Client: The target is a bacterial Knr4/Smi1-like domain-containing protein, with this sequence: MKLQNEEIKMDVTNKDKKMNLFKDSKLLYEGRESQLSEEEIRQLLGINCDKINNFIQLYLIYDGIFFPKQAMMFRHTFYTITKGDWDKIEIGFFLKFDDIIKTRKLQIENNTGLDYFTQTHIPFADDGFGNDIWIEISTGVIKVFYHEYSIEEGLITVAPNFDDFCSSLENWTLK

The starting binder is a three-helix minibinder: MDKEDEREEEEELREYFRARLKKVKTEEELRKVLREYYSDFGIKDNDPRFEHQIDKIWRYLIR

Structure prediction before any mutation:
Amino acid sequence: MKLQNEEIKMDVTNKDKKMNLFKDSKLLYEGRESQLSEEEIRQLLGINCDKINNFIQLYLIYDGIFFPKQAMMFRHTFYTITKGDWDKIEIGFFLKFDDIIKTRKLQIENNTGLDYFTQTHIPFADDGFGNDIWIEISTGVIKVFYHEYSIEEGLITVAPNFDDFCSSLENWTLK
Amino acid sequence: MDKEDEREEEEELREYFRARLKKVKTEEELRKVLREYYSDFGIKDNDPRFEHQIDKIWRYLIR
């Protein structure tokens, strides 16, 4: 049947580009199939360099990812953690693209004094409580912003790049 | 109170709210849990990010 062959052919190309970003085979996630183009992603987010290509590649495959059992990572994987610092970072979902755009818009409109931060970073994940995880466009560095704090106290470096961040994710546990 | 004690208290409070979030079945329940979270963490009632947070979560729960 011609229709069946055409459907099979269309499904293969996007999945071949998923890559092995999530290295823990036990990590549970549900991705929404992307309808985005690379041009849309670059233009609407202001990406004019090649430092975050794997971030773009993920959004060419999935437009939002949900973690049904939630995900976590530990900052001590990459950094020395001192007494009183956050270590465990929780991730409920990767934002849908429309929500990335709206998050940046609201941060500017809320007159937070964070226009420069918001224009140089992309909020791509959330812990379920509105503490968004951002990627810096020019470096690929991953940061979380705990929004009940000032930027000086609540902005925490999480991982050195997108690949390291994604590969460190595991299913959330109480420990 | 030092930083270590403050972090431990915050972690306990987030765990409480995470357990409640996992039980949410309706938008009204989601709003209640997040409203209480915002209140307990000192986030203003009229913060426009509240409605946006509801939308971010609820769109994953509705098909």
């Amino acid at each position: 049947m011609k229709l069946q062959n055409e459907e099979i052919k269309m499904d293969v190309t996007n999945k071949d580009k998923k890559m092995n970003l999530f290295k823990d085979s036990k990590l549970l996630y549900e991705g929404r199939e992307s309808q985005l183009s690379e041009e849309e992603i670059r233009q609407l987010l202001g990406i004019n360099c090649d430092k975050i290509n794997n971030f773009i590649q993920l959004y060419l495959i999935y437009d939002g990812i949900f973690f049904p059992k939630q995900a976590m990572m530990f900052r001590h994987t990459f950094y020395t953690i001192t007494k009183g610092d956050w270590d465990k970072i929780e991730i409920g979902f990767f934002l849908k693209f429309d929500d990335i755009i709206k998050t940046r818009k609201l941060q500017i409109e809320n007159n937070t004094g964070l226009d420069y931060f918001t224009q140089t970073h992309i909020p791509f994940a959330d812990d379920g409580f509105g503490n968004d995880i951002w990627i810096e466009i020019s470096t690929g560095v991953i940061k979380v912003f705990y929004h009940e704090y000032s930027i000086e106290e609540g902005l925490i470096t999480v991982a050195p790049n997108f690949d390291d961040f994604c590969s460190s994710l595991e299913n959330w546990t109480l420990k | 109170m030092d930083k270590e004690d403050e972090r431990e208290e915050e972690e306990e409070l987030r765990e409480y709210f995470r357990a409640r979030l996992k039980k949410v079945k309706t938008e009204e329940e989601l709003r209640k849990v997040l409203r209480e979270y915002y209140s307990d963490f000192g986030i203003k009632d009229n913060d426009p990010r509240f409605e946006h947070q509801i939308d971010k979560i609820w769109r994953y729960l509705i098909r």

Where does it sit?

Consultant: Across target strands, a helix and several loops, including the one bearing Phe129. Every structure and binding outcome here is a model's prediction, not an experimental measurement. Mutations are always in the binder, and the partners named are the target's.

Client: Take tyrosine 60 to phenylalanine with arginine 63 to glutamine. Tyr60 touches Gly64, Ile65, Phe66 and Phe93 and hydrogen-bonds to the Phe94 backbone; Arg63 has no stable partner. What happens to affinity?

Consultant: Predicted affinity rises, and this becomes the working design. Phe60 loses that bond, keeps the other contacts and adds Arg32 and Lys96; Gln63 stays unengaged. A nonpolar ring plausibly suits this patch, but neither mutation can be credited alone.

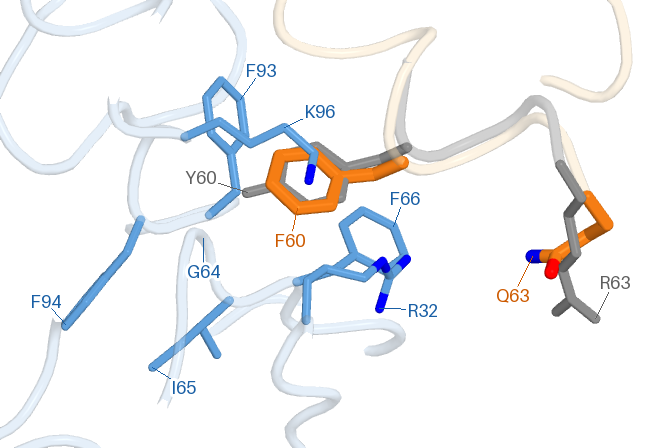
Tyrosine 60 to phenylalanine and arginine 63 to glutamine, with target Phe66 and Phe93; old side chains are gray, new ones orange and target residues blue. In every panel, a dashed line is a polar contact in that particular model; some don't hold up in repeat predictions, and the text doesn't count them.

Client: Does arginine 18 to isoleucine with leucine 61 to threonine improve or spoil binding? Arg18 salt-bridges Glu90, hydrogen-bonds to Gln70 and the Asp127 backbone, and touches Phe129 and Trp172. Leu61 meets Phe66.

Consultant: Neither, it seems from the prediction, so the working design stays. Ile18 keeps most neighbors without the polar bonds, and Thr61 leaves Phe66. Binder Glu15 and Lys22 gain contacts, perhaps compensating.

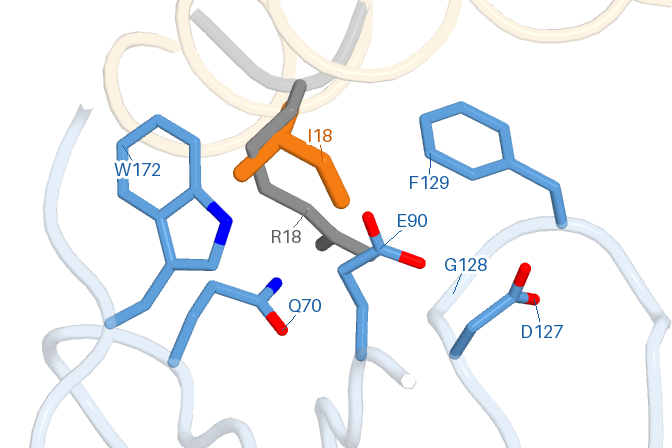
Arginine 18 to isoleucine, with target Gln70, Glu90 and Phe129.

Client: Is phenylalanine 17 to leucine with arginine 49 to glutamine an improvement? Phe17 lies against Phe129; Arg49 grazes Leu106, Gln107 and His147.

Consultant: No, a predicted step backward. Leu17 still meets Phe129, and Gln49 brushes Gln107 and Asn110. Losing an aromatic pairing could matter, though either mutation may be responsible.

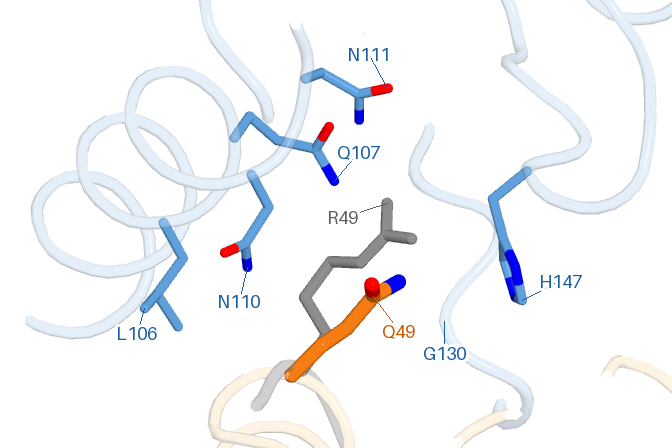
Arginine 49 to glutamine, with target Leu106, Gln107 and Asn110.

Client: Arg59 touches Lys96 and salt-bridges Asp99. True or false: arginine 59 to leucine costs binding.

Consultant: True, predicted binding falls. Leu59 still touches Lys96 but cannot pair with Asp99, the likely cause.

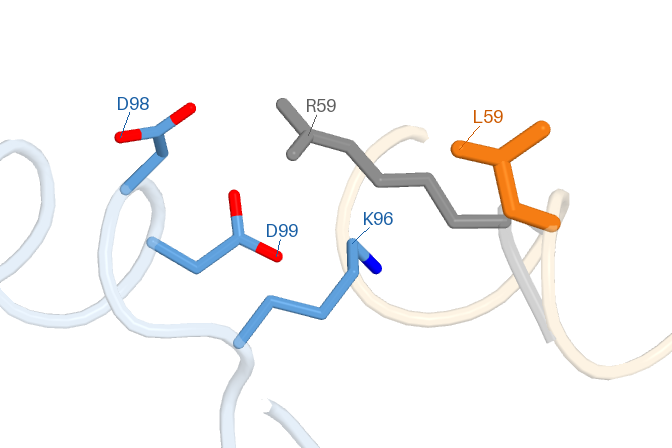
Arginine 59 to leucine, with target Lys96 and Asp99.

Client: Arg7 hydrogen-bonds to the Gly84 backbone and touches Asp85 and Trp86; Leu34 meets Phe129. What does arginine 7 to leucine with leucine 34 to alanine do?

Consultant: It lowers predicted affinity. Leu7 retains only Trp86, and Ala34 falls short of Phe129. Either the missing hydrogen bond or the thinner hydrophobic cover could explain it.

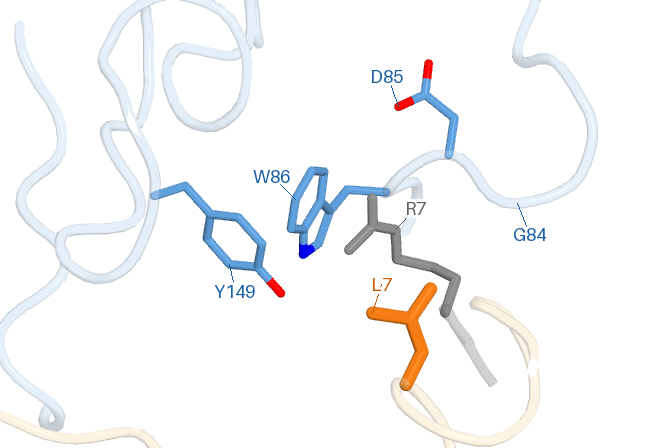
Arginine 7 to leucine, with target Gly84, Asp85 and Trp86.

Client: Does arginine 7 to proline with histidine 52 to leucine help or hurt? Arg7 holds that same loop; His52 touches Asp99, Lys102 and Leu106 and hydrogen-bonds to Thr103.

Consultant: It tends to hurt, by prediction. Pro7 has no lasting partner, and binder Lys3 and Glu4 also release the loop. Leu52 loses Asp99 and the hydrogen bond. Proline may disturb the first helix, but the two effects cannot be separated.

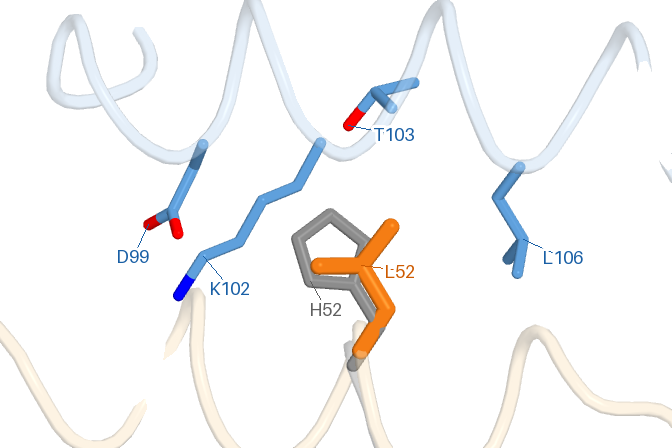
Histidine 52 to leucine, with target Asp99, Thr103 and Leu106.

Client: Leu21 touches Gly128 and Phe129. Does leucine 21 to isoleucine beat the working design?

Consultant: Yes, a predicted improvement, and it is carried forward. Ile21 touches only Phe129. Meanwhile binder Arg14 switches its salt bridge from Glu148 to Glu90, and binder Glu11 pairs with Lys88. The different branching may reseat the first helix, favoring these pairs.

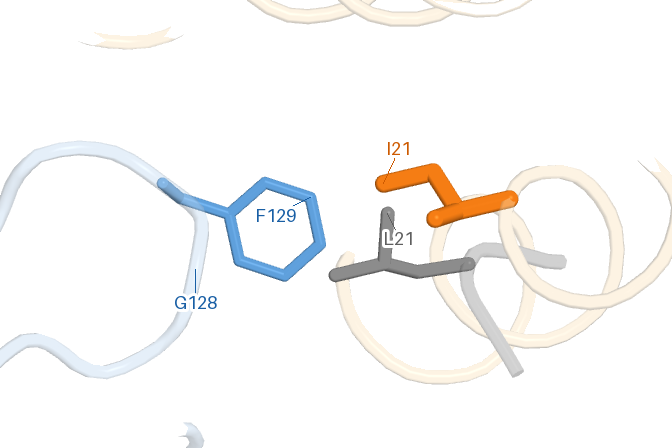
Leucine 21 to isoleucine, with target Gly128 and Phe129.

Client: Glu11 pairs with Lys88 near Glu90; Arg18 touches Gln70 and salt-bridges Glu90. True or false: glutamate 11 to aspartate with arginine 18 to tyrosine costs binding.

Consultant: True, and the predicted loss is large. The shorter Asp11 reaches no partner. Tyr18 hydrogen-bonds to the Gln70 backbone and meets Phe129, but leaves Glu90. Losing the salt bridges together probably explains it.

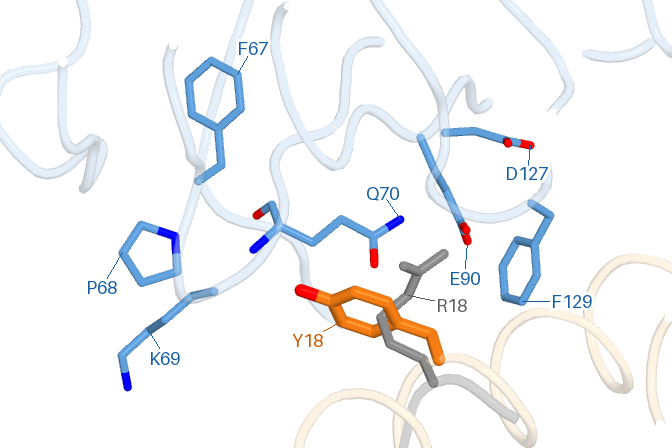
Arginine 18 to tyrosine, with target Gln70, Glu90 and Phe129.

Client: Lys56 touches Phe93, Leu95 and Asp99 and salt-bridges Asp126 and Asp132. How does lysine 56 to arginine affect affinity?

Consultant: It lowers it in the model. Arg56 keeps those contacts and even hydrogen-bonds to Thr103, so its own partners offer no explanation. Its bulk may displace neighbors: binder Leu34 leaves Phe129, and binder Ile57 leaves Gly128.

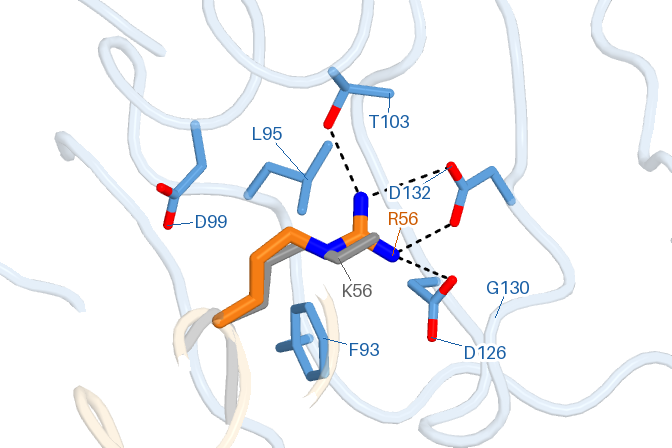
Lysine 56 to arginine, with target Phe93, Asp126 and Asp132.

Client: Phe60 touches Arg32, Gly64, Ile65, Phe66 and Phe93. Does reverting phenylalanine 60 to tyrosine improve or spoil binding?

Consultant: Neither, as predicted, so Phe60 stays. Tyr60 loses Gly64 but hydrogen-bonds to the Ile65 and Phe94 backbones. Either ring seems to fit, which cautions against crediting phenylalanine for the earlier gain.

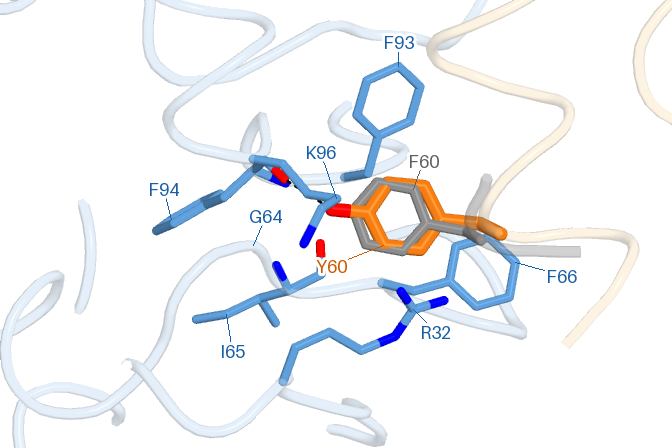
Phenylalanine 60 to tyrosine, with target Ile65, Phe66 and Phe94.

Client: Phe17 and Tyr38 both touch Phe129, and Tyr38 also meets His147. Is phenylalanine 17 to tryptophan with tyrosine 38 to isoleucine an improvement?

Consultant: No, a computed setback. Trp17 finds no stable partner, Ile38 only skims Gly128, and the binder shifts, losing contacts with Lys83 and Gly84. The cluster around Phe129 probably helps set its position.

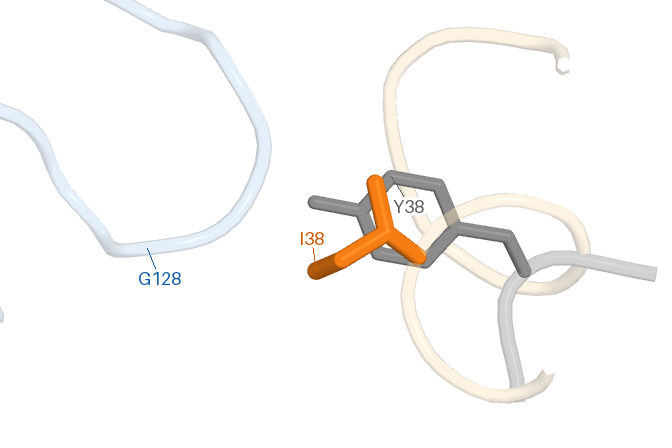
Tyrosine 38 to isoleucine near target Gly128, with the old binder laid onto the new pose.

Client: Glu4 touches Lys83; Arg49 touches Leu106 and hydrogen-bonds to Gln107. True or false: glutamate 4 to arginine with arginine 49 to lysine costs binding.

Consultant: False; predicted binding is retained, though neither mutation is adopted. Arg4 disengages, while Lys49 keeps the Gln107 bond without Leu106. These peripheral contacts may contribute little.

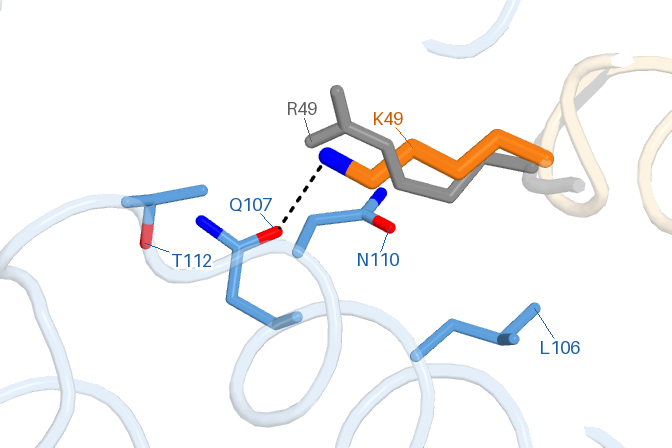
Arginine 49 to lysine, with target Leu106 and Gln107.

Client: Arg14 salt-bridges Glu90 and touches Phe129. What does arginine 14 to leucine do?

Consultant: It sharply lowers predicted affinity. Leu14 keeps Phe129 but loses Glu90, and binder Glu11 separates from Lys88. The arginine probably supports this whole charged network.

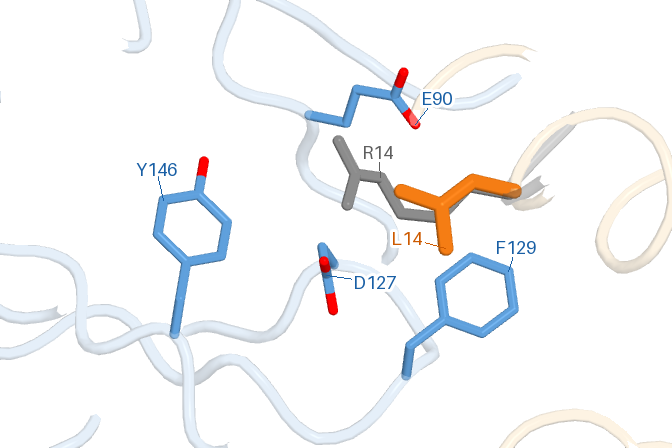
Arginine 14 to leucine, with target Glu90 and Phe129.

Client: From the same arginine, with the same partners, does arginine 14 to threonine help or hurt?

Consultant: It hurts badly in the prediction. Thr14 also keeps only Phe129. A short, neutral polar group apparently cannot replace the long, charged one.

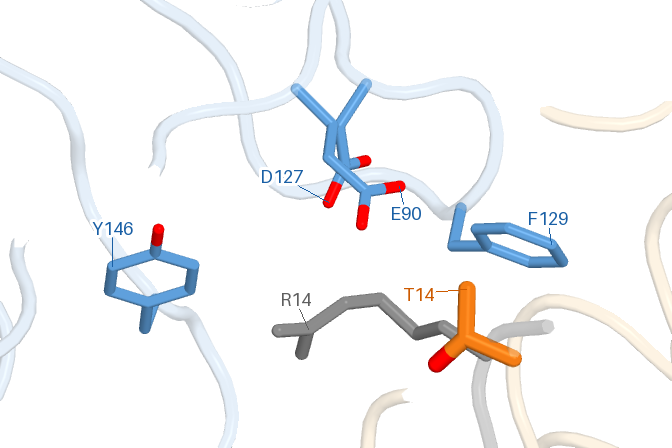
Arginine 14 to threonine, with target Glu90 and Phe129.

Client: Is phenylalanine 60 to tyrosine with isoleucine 62 to valine an improvement? Phe60 occupies the patch by Phe66 and Phe93; Ile62 has no regular partner.

Consultant: No, they are predicted roughly equal, so nothing is kept. Tyr60 makes its backbone hydrogen bonds again, and Val62 stays off the target, presumably why trimming it matters little.

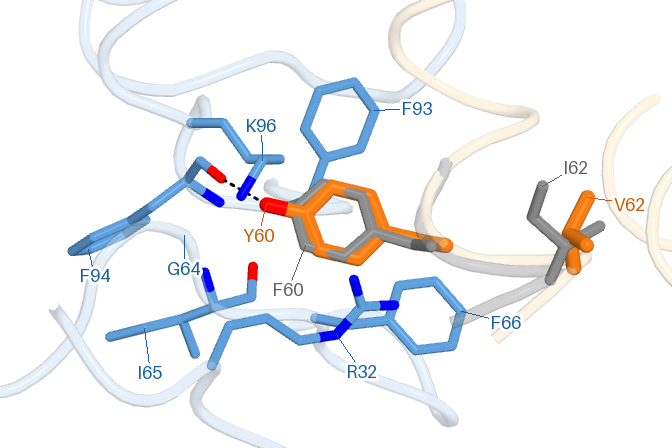
Phenylalanine 60 to tyrosine and isoleucine 62 to valine, with target Phe66, Phe93 and Phe94.

Client: Gln53 hydrogen-bonds to Asp126 and the Gly128 backbone and touches Phe129; Arg59 touches Lys96 and pairs with Asp99. True or false: glutamine 53 to arginine with arginine 59 to glutamine costs binding.

Consultant: True, the model expects weaker binding. Arg53 trades its partners for Gly130 and His147, while Gln59 loses Asp99 and scarcely reaches Lys96. That fits the earlier loss with Leu59, though Arg53 may contribute.

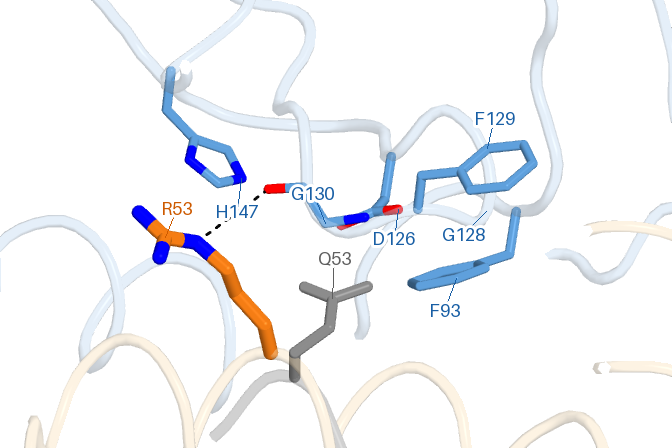
Glutamine 53 to arginine, with target Asp126, Gly130 and His147.

Client: Given Arg14's contacts with Glu90 and Phe129, what does arginine 14 to glutamine do?

Consultant: It lowers predicted affinity, though less than leucine or threonine. Gln14 keeps Phe129 without the salt bridge. Its length and polarity may soften the loss, but every replacement points to a need for positive charge.

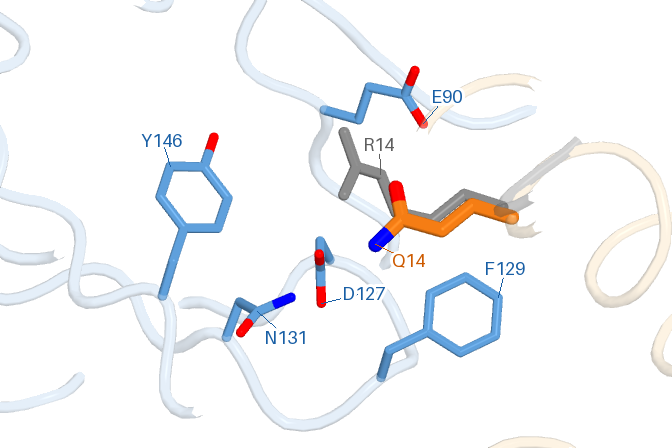
Arginine 14 to glutamine, with target Glu90 and Phe129.

Client: Which design is best overall?

Consultant: The one combining leucine 21 to isoleucine, tyrosine 60 to phenylalanine and arginine 63 to glutamine. It is predicted to bind far better than the start, with a confidently modelled interface.

Its sequence is: MDKEDEREEEEELREYFRARIKKVKTEEELRKVLREYYSDFGIKDNDPRFEHQIDKIWRFLIQ

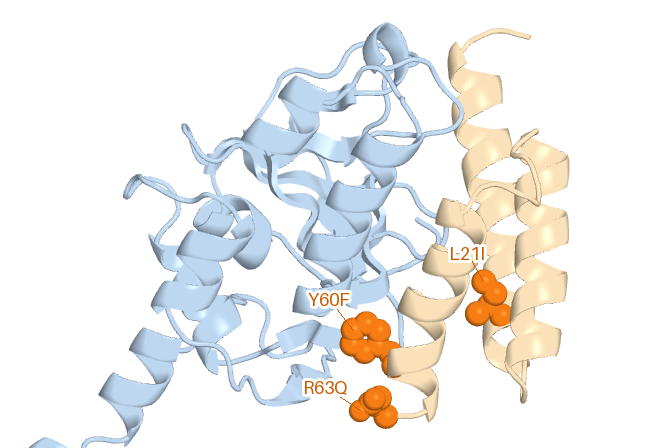
The final complex, with the target pale blue, the binder pale orange and side chains differing from the start as orange spheres.

Client: What does this target want from a binder?

Consultant: The predictions favor a hydrophobic and aromatic cluster around target Phe129, formed by binder Phe17, Ile21, Leu34, Tyr37 and Tyr38, plus phenylalanine or tyrosine at binder position 60 against target Phe66 and Phe93. They also favor well-placed positive charges: binder Arg14 at Glu90 above all, Lys56 at Asp126 and Asp132, and Arg59 at Asp99. Binder Arg7, Glu11, His52 and Gln53 look worth keeping, though that evidence comes only from paired mutations. Binder positions 4, 49 and 62 appear more forgiving. The predictions argue against neutralizing Arg14 or Arg59, enlarging Lys56, or thinning the cluster around target Phe129.